A tryptophan sits on a short strand near the start of the ParE toxin from Algoriphagus, beside helices that mix greasy side chains with acidic ones. This surface is the target, and the binder is a nanobody. Every structure and every effect on binding described here is a computed prediction, and none has been measured.

Target sequence: MEFVWTYNASEEYIQILEYLEKKWSLRVANKFVQDVDEKLELLLTNYYTFQKVEEKKVQKFLINKHITLFYLVEGKKIVLLHFWNNSQDPNKLSL

Starting nanobody: EVQLVESGGGLVQAGESLRLSCAASGSISSFYAIGWYRQPPGKQREGVAAILRFGSTNYAESVKGRFAISKANAKNTVYLQMNSLRPEDTAVYYCKVYSESGSYWGQGTQVTVSS

In silico complex, binder last:
Amino acid sequence: MEFVWTYNASEEYIQILEYLEKKWSLRVANKFVQDVDEKLELLLTNYYTFQKVEEKKVQKFLINKHITLFYLVEGKKIVLLHFWNNSQDPNKLSL
Amino acid sequence: EVQLVESGGGLVQAGESLRLSCAASGSISSFYAIGWYRQPPGKQREGVAAILRFGSTNYAESVKGRFAISKANAKNTVYLQMNSLRPEDTAVYYCKVYSESGSYWGQGTQVTVSS
């Protein structure tokens, strides 16, 4: 089981990093990286522990109270689609 | 705390290629992301390309299909291959890293593309 970062997810991750460091602090930016790493590890753990897979269906996973990860499972891949700021207009989300 | 040195810039004709290098003083395998930015004459600095710790890449629309970012972890170096260069690619090119200890800029390398 491996993670695949789409172009949109990668771009949004970097944009969030830059925003947090510049507008808040390095500590907040590092916490975001830690939150993402911990939540991705939790996704792997849940997959191996429960062996429950919803193939090719877009799913949500809260990274923290501000950021939601959108993803899907395709075979042995967890495909990261978007890192979404929860305060944004949900009509701007393109899946 | 992280030192970055860009190299590989120069004067070239439109249509030619250049390869930029960004050498880091520390291990690049642990950086969150590494990017190339450029500042055209009289304009603000803009993003060009980035590579994440896990190998994922993204590009500005104006350079997609012409530029390629890569890294060599064993050499602590990030590369920007620039093909089919155009006069509007003329700029000072900077690398930037995003790490646990902060983000850091290189000093820049000049790229000039004549028609």

Residues are numbered sequentially along each chain, without an antibody numbering scheme. Substitutions are always in the nanobody, and each variant is built from and compared with the best design so far, initially the starting one.

Problem. What is the likely effect of T57D, Y59F, S101I and G102K together? In CDR2, Thr57 has no steady contact and Tyr59 grazes target Tyr7. In CDR3, Ser101 and Gly102 brush target Leu26, and Gly102 also brushes Glu21.

Solution. Likely a large loss in binding. No reliable complex is predicted, so no new contacts can be read. Lightly engaged residues may still shape a loop, but no single substitution can be blamed.

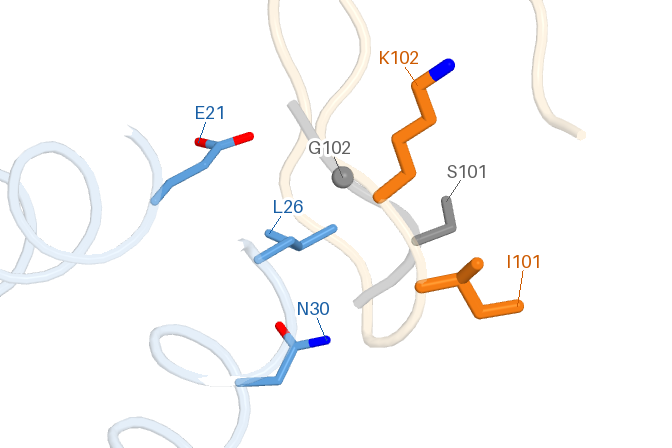
G102K and S101I near target Glu21, Leu26 and Asn30, with old side chains gray, new ones orange and target residues blue. The close-ups each come from a single predicted structure, whose polar contacts are dashed; some don't hold up in repeat predictions, and the text doesn't count them.

Problem. Does R53S do anything to binding at all? Arg53, in CDR2, forms a salt bridge with target Asp37.

Solution. Yes, it greatly weakens predicted binding. Ser53 makes no lasting contact. Short and uncharged, it cannot replace arginine opposite the carboxylate, which suggests that the salt bridge is an anchor.

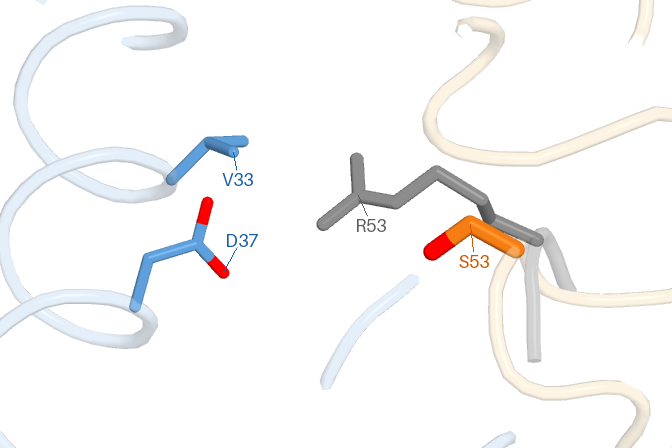
R53S with target Val33 and Asp37.

Problem. Is the Y32F, Y98L variant worse at binding than the best design so far? Tyr32, in CDR1, packs against target Leu17, Asn30 and Val33 and hydrogen-bonds to Asn30. Tyr98, in CDR3, rests on target Ile14 and Glu18.

Solution. Yes, it is predicted to be worse. Phe32 keeps the packing but, lacking a hydroxyl, loses the hydrogen bond. Leu98 touches target Ile14 and Leu17, while nanobody Ala60 and Lys96 gain packing on Tyr7 and Glu18, respectively. The missing bond is a plausible cause, though Y98L could contribute.

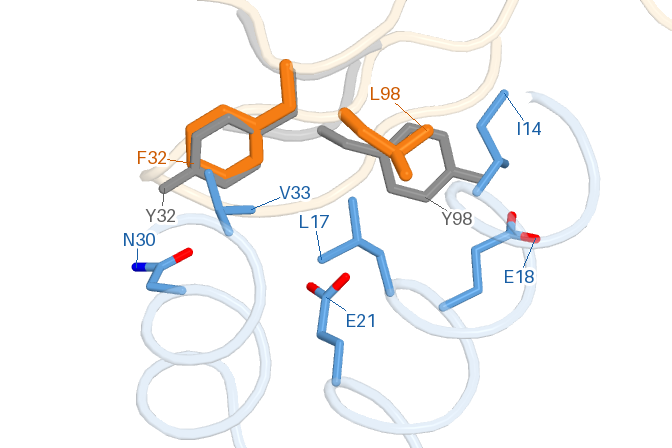
Y32F and Y98L with target Ile14, Leu17, Glu18, Asn30 and Val33.

Problem. What is the likely effect of F54R with Y98Q? Phe54, in CDR2, only skims target Asp37, and Tyr98 lies against target Ile14 and Glu18.

Solution. Likely no real change in binding, and the pair is not kept. Arg54 packs on target Trp5 and forms a salt bridge with Asp37, while Gln98 shifts to Leu17. Gains and losses may cancel, or neither substitution may matter much.

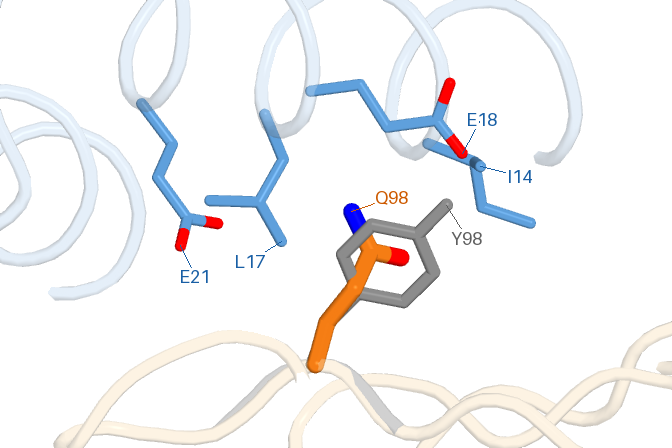
Y98Q with target Ile14, Leu17, Glu18 and Glu21.

Problem. Do G102L and S103N do anything to binding? Gly102 lightly touches target Glu21 and Leu26. Its CDR3 neighbor Ser103 hydrogen-bonds to Glu21 through both backbone and side chain.

Solution. Yes, they sharply weaken predicted binding, and the nanobody cannot be placed with confidence. The loop may need glycine's flexibility, or asparagine may fit Glu21 less well than a hydroxyl does.

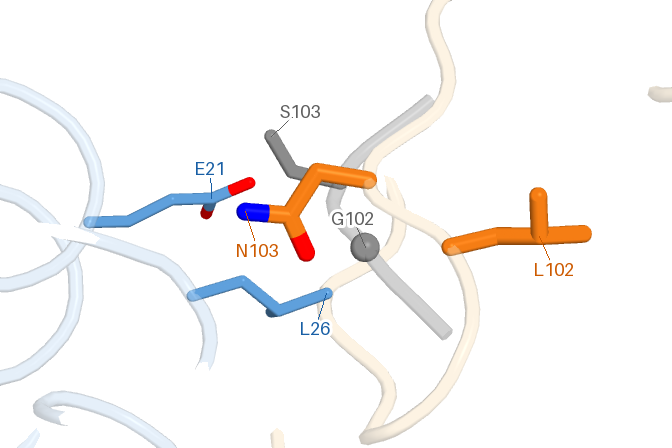
S103N and G102L, laid onto the earlier design's pose, with target Glu21 and Leu26.

Problem. Is the Y32K, R53K, S56L, Y59W variant worse at binding? Tyr32 covers target Leu17, Asn30 and Val33, Arg53 pairs with Asp37, and Tyr59 grazes Tyr7. Ser56, in CDR2, packs on target Trp5 and hydrogen-bonds to its backbone and to Ser10.

Solution. Yes, far worse by prediction, with no trustworthy arrangement. Lys32 would bring charge to a largely greasy patch, and leucine's side chain cannot hydrogen-bond. Whether lysine could serve at 53 remains open.

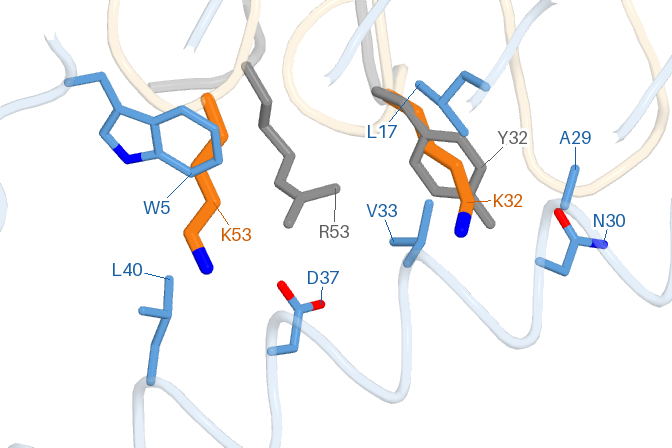
Y32K and R53K, laid onto the earlier design's pose, with target Trp5, Leu17, Asn30, Val33 and Asp37.

Problem. What is the likely effect of S56T, Y59L, S99L and G102Y? Ser56 bonds to target Trp5 and Ser10. The others touch the target faintly: Tyr59 at Tyr7, CDR3's Ser99 at Leu26 and Asn30, and Gly102 at Glu21 and Leu26.

Solution. Likely a large loss in binding, with the docking left uncertain. Added bulk in CDR3 could be responsible. Every replacement of Gly102 has accompanied a large loss, although always alongside other substitutions.

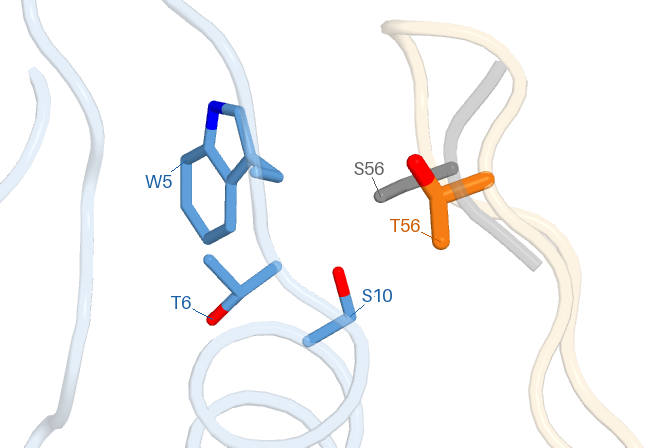
S56T with target Trp5, Thr6 and Ser10.

Problem. Does Y32R alone do anything to binding? Tyr32 lies across target Leu17, Asn30 and Val33, hydrogen-bonding to Asn30.

Solution. Yes, predicted binding falls steeply and no dependable complex emerges. Here the loss belongs to one substitution. Arginine can donate hydrogen bonds, but its flexible, charged side chain probably cannot replace an aromatic ring against leucine and valine.

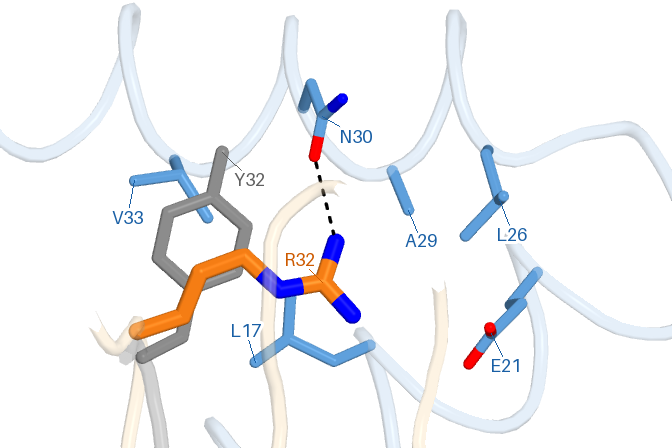
Y32R with target Leu17, Asn30 and Val33.

Problem. Is the Y32L, F54I, N58L, S103A variant worse at binding? Tyr32 sits on target Leu17, Asn30 and Val33, Phe54 skims Asp37, CDR2's Asn58 packs on Tyr7, and Ser103 bonds to Glu21.

Solution. Yes, it is predicted to be much worse, and its position on the target is unresolved. Leu32 is greasy but lacks both ring and hydroxyl, and Ala103 also lacks a hydroxyl. Either loss might matter.

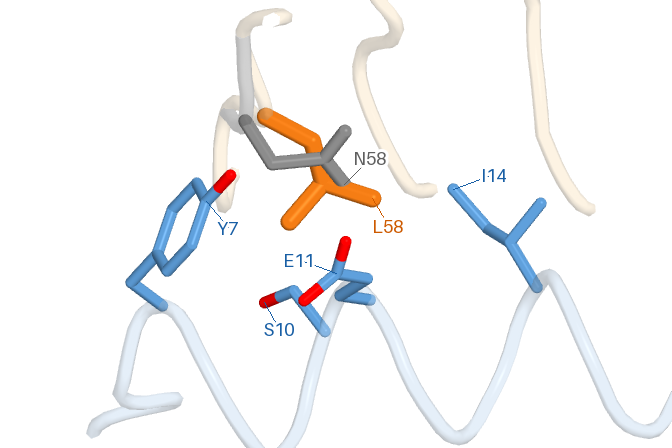
N58L, laid onto the earlier design's pose, with target Tyr7, Ser10, Glu11 and Ile14.

Problem. What is the likely effect of N58L by itself? Asn58 leans on target Tyr7.

Solution. Likely no real change in binding, so Asn58 stays. Leu58 reaches target Tyr7, Ser10, Glu11 and Ile14, yet the wider contact brings no benefit, perhaps because it covers polar groups without bonding to them. N58L alone therefore cannot explain the previous variant's loss.

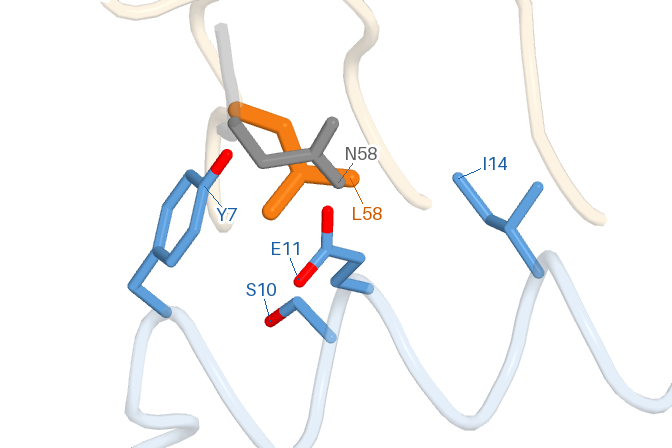
N58L with target Tyr7, Ser10, Glu11 and Ile14.

Problem. Does E100Y do anything to binding? Glu100, in CDR3, hydrogen-bonds through its backbone to target Asn30.

Solution. Yes, it weakens predicted binding severely, leaving no credible placement. The contacts do not explain this, since tyrosine has the same backbone. The ring may disturb the loop, or the negative charge may have an unseen role.

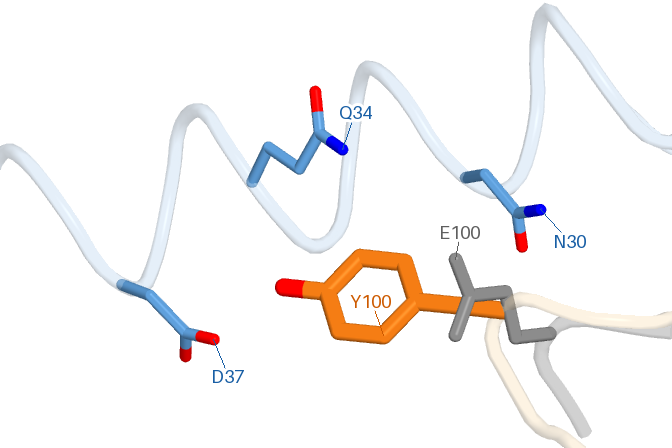
E100Y with target Asn30, Gln34 and Asp37.

Problem. Is the S56N, Y59A variant worse at binding? Ser56 packs on target Trp5 and hydrogen-bonds to its backbone and to Ser10, while Tyr59 grazes Tyr7.

Solution. No, it is predicted to be better, and it becomes the best design so far. Asn56 keeps the Trp5 packing and the Ser10 bond but loses the backbone bond. Ala59 still grazes Tyr7, and nanobody Phe54 now packs on target Tyr13. CDR2 may settle more comfortably, though neither substitution can take the credit alone.

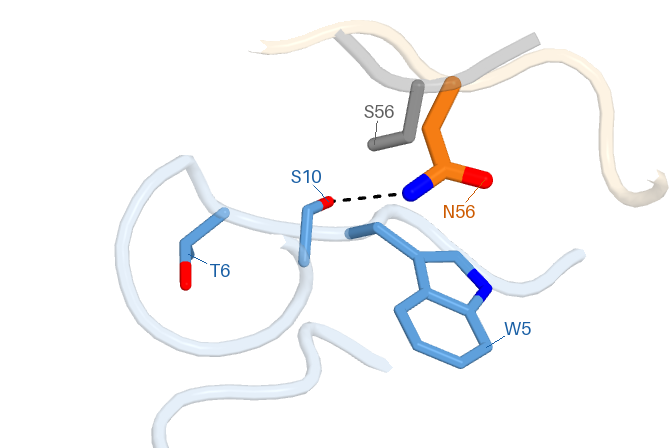
S56N with target Trp5, Thr6 and Ser10.

Problem. What is the likely effect of Y32R with S103D? Tyr32 still covers target Leu17, Asn30 and Val33, and Ser103 bonds to Glu21.

Solution. Likely a large loss in binding, without a well-defined complex. Y32R was enough for that earlier. Asp103 might also repel target Glu21, but this variant cannot show it.

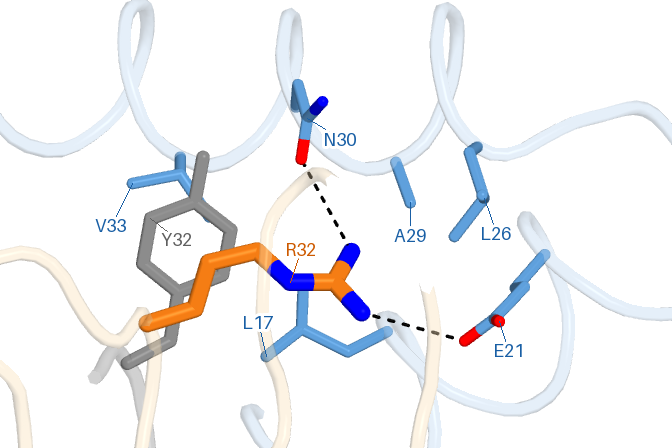
Y32R with target Leu17, Glu21, Asn30 and Val33.

Problem. Do Y32K, A50V, K96L and S103I do anything to binding? Tyr32 holds target Leu17, Asn30 and Val33, CDR2's Ala50 brushes Ile14, and Ser103 bonds to Glu21. Lys96, in CDR3, forms a salt bridge with target Glu18 while lying near the like-charged Lys22.

Solution. Yes, predicted binding is far weaker and the docking is unreliable. Any relief from repulsion by Lys22 is probably outweighed by removing a ring, a salt bridge and hydrogen-bonding hydroxyls at once.

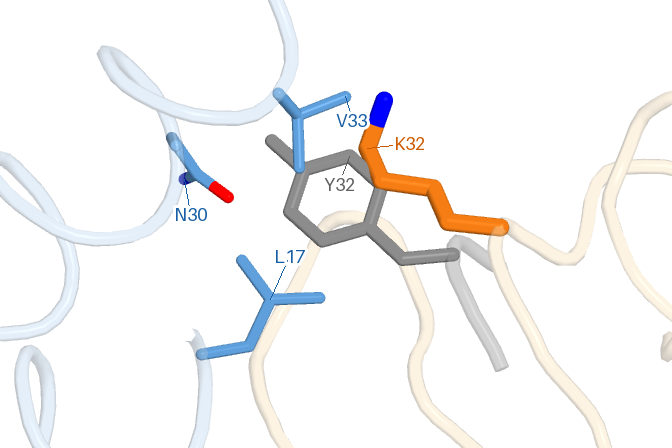
Y32K with target Leu17, Asn30 and Val33.

Problem. Is the I34V, S101R variant worse at binding? Ile34, in CDR1, has no steady target contact, and Ser101 brushes target Leu26.

Solution. No, the predictions are comparable, and the pair is set aside. Val34 stays off the target and Arg101 only brushes Leu26. Position 101 probably has room for a long side chain to point into solvent.

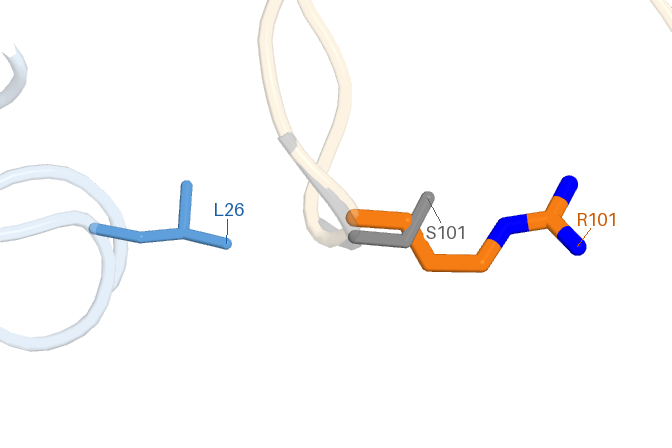
S101R with target Leu26.

Problem. What is the likely effect of I34V, L52I, Y98S and S103T? Ile34 is off the interface, and CDR2's Leu52 packs on target Trp5, Ser10, Tyr13 and Ile14. Tyr98 rests on target Ile14 and Glu18, and Ser103 bonds to Glu21.

Solution. Likely a gain in binding, and all four are carried forward. Val34 makes no steady contact, Ile52 keeps the same partners, and Ser98 just skims target Ile14 and Leu17. Thr103 preserves both Glu21 bonds and adds packing on Glu18. Unlike the other replacements at 103, it retains a hydroxyl.

In the framework, nanobody Tyr37 now packs on and hydrogen-bonds to target Glu11, and the backbone of nanobody Val48 bonds to Tyr7. Meanwhile Phe54 leaves target Trp5 and Tyr13, and Asn56 loses its Ser10 bond. A smaller residue at 98 may let the nanobody reseat itself, but no substitution is isolated.

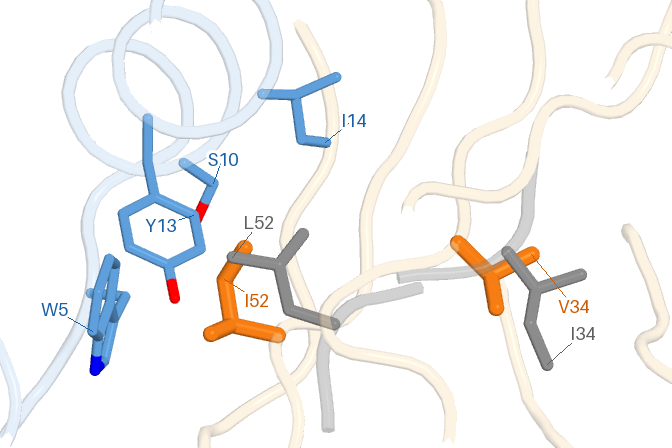
L52I and I34V with target Trp5, Ser10, Tyr13 and Ile14.

Problem. Do Y32L and E100P do anything to binding? Tyr32 packs on target Leu17, Asn30 and Val33, and both its hydroxyl and the backbone of Glu100 bond to Asn30.

Solution. Yes, they greatly weaken predicted binding, and no convincing complex forms. Leucine has no hydroxyl, while proline constrains the backbone and lacks its amide hydrogen, so both links to Asn30 may suffer.

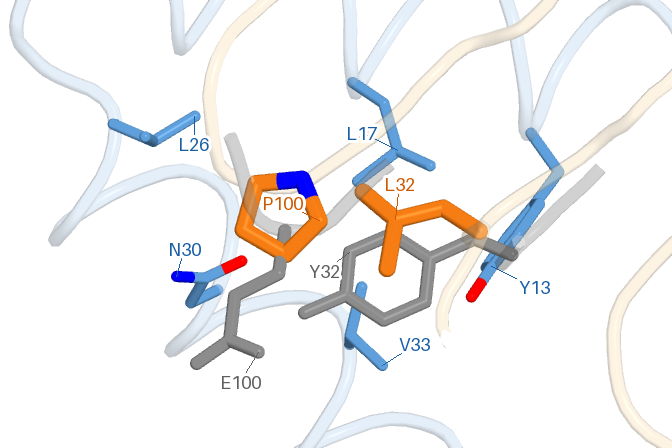
Y32L and E100P with target Tyr13, Leu17, Leu26, Asn30 and Val33.

Problem. Is the T57P variant worse at binding? Thr57, in CDR2, makes no steady contact with the target.

Solution. No, it is predicted to be better, and it is kept. Pro57 has no steady contact either, so its contacts do not explain the gain. It may stiffen the backbone between Asn56 and Asn58, which both face the target.

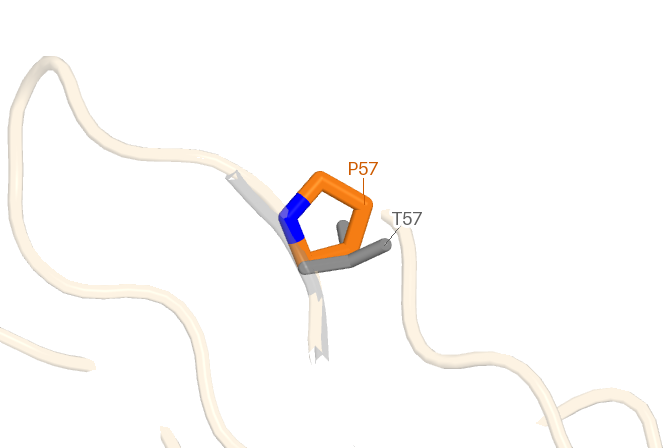
T57P, with no target residue close enough to be drawn.

That variant is the overall best, predicted to bind far better than the start, with a confidently modelled interface. It carries I34V, L52I, S56N, T57P, Y59A, Y98S and S103T.

Final nanobody: EVQLVESGGGLVQAGESLRLSCAASGSISSFYAVGWYRQPPGKQREGVAAIIRFGNPNAAESVKGRFAISKANAKNTVYLQMNSLRPEDTAVYYCKVSSESGTYWGQGTQVTVSS

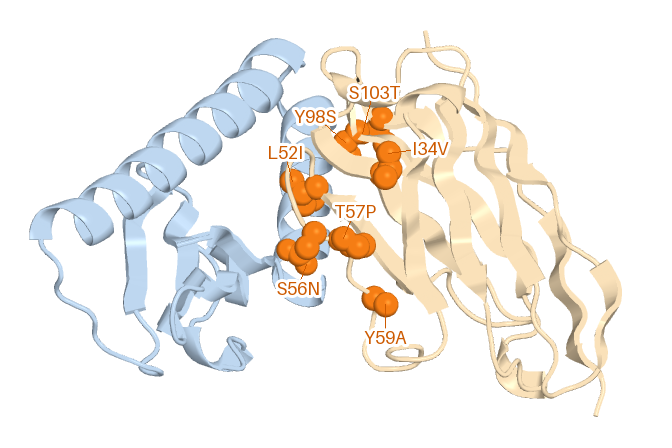
The whole final complex, with the target pale blue, the nanobody pale orange and the side chains that differ from the start as orange spheres.

The predictions favor a binder that keeps tyrosine at 32, its ring on target Leu17 and Val33 and its hydroxyl at Asn30, and arginine at 53 opposite target Asp37. Single substitutions support both positions, as they do Glu100, whose backbone meets Asn30.

Evidence for the rest comes from combined substitutions and the final model. The target's acidic helix face is met by Lys96 at Glu18, a small hydroxyl-bearing residue at 103 for Glu21, and framework Tyr37 at Glu11. A branched hydrophobic residue at 52 covers target Trp5, Tyr13 and Ile14. Nanobody Asn56 and Asn58 bond to the backbone of target Trp5, with proline favored between them, while small residues at 50 and 60 pack on target Tyr7. Positions 59 and 98 can do without their rings.

The predictions argue against a positive charge at 32, serine at 53, tyrosine at 100 and, less certainly, bulk at 102 or loss of the hydroxyl at 103. Extra contact alone, as with leucine at 58, need not improve predicted binding.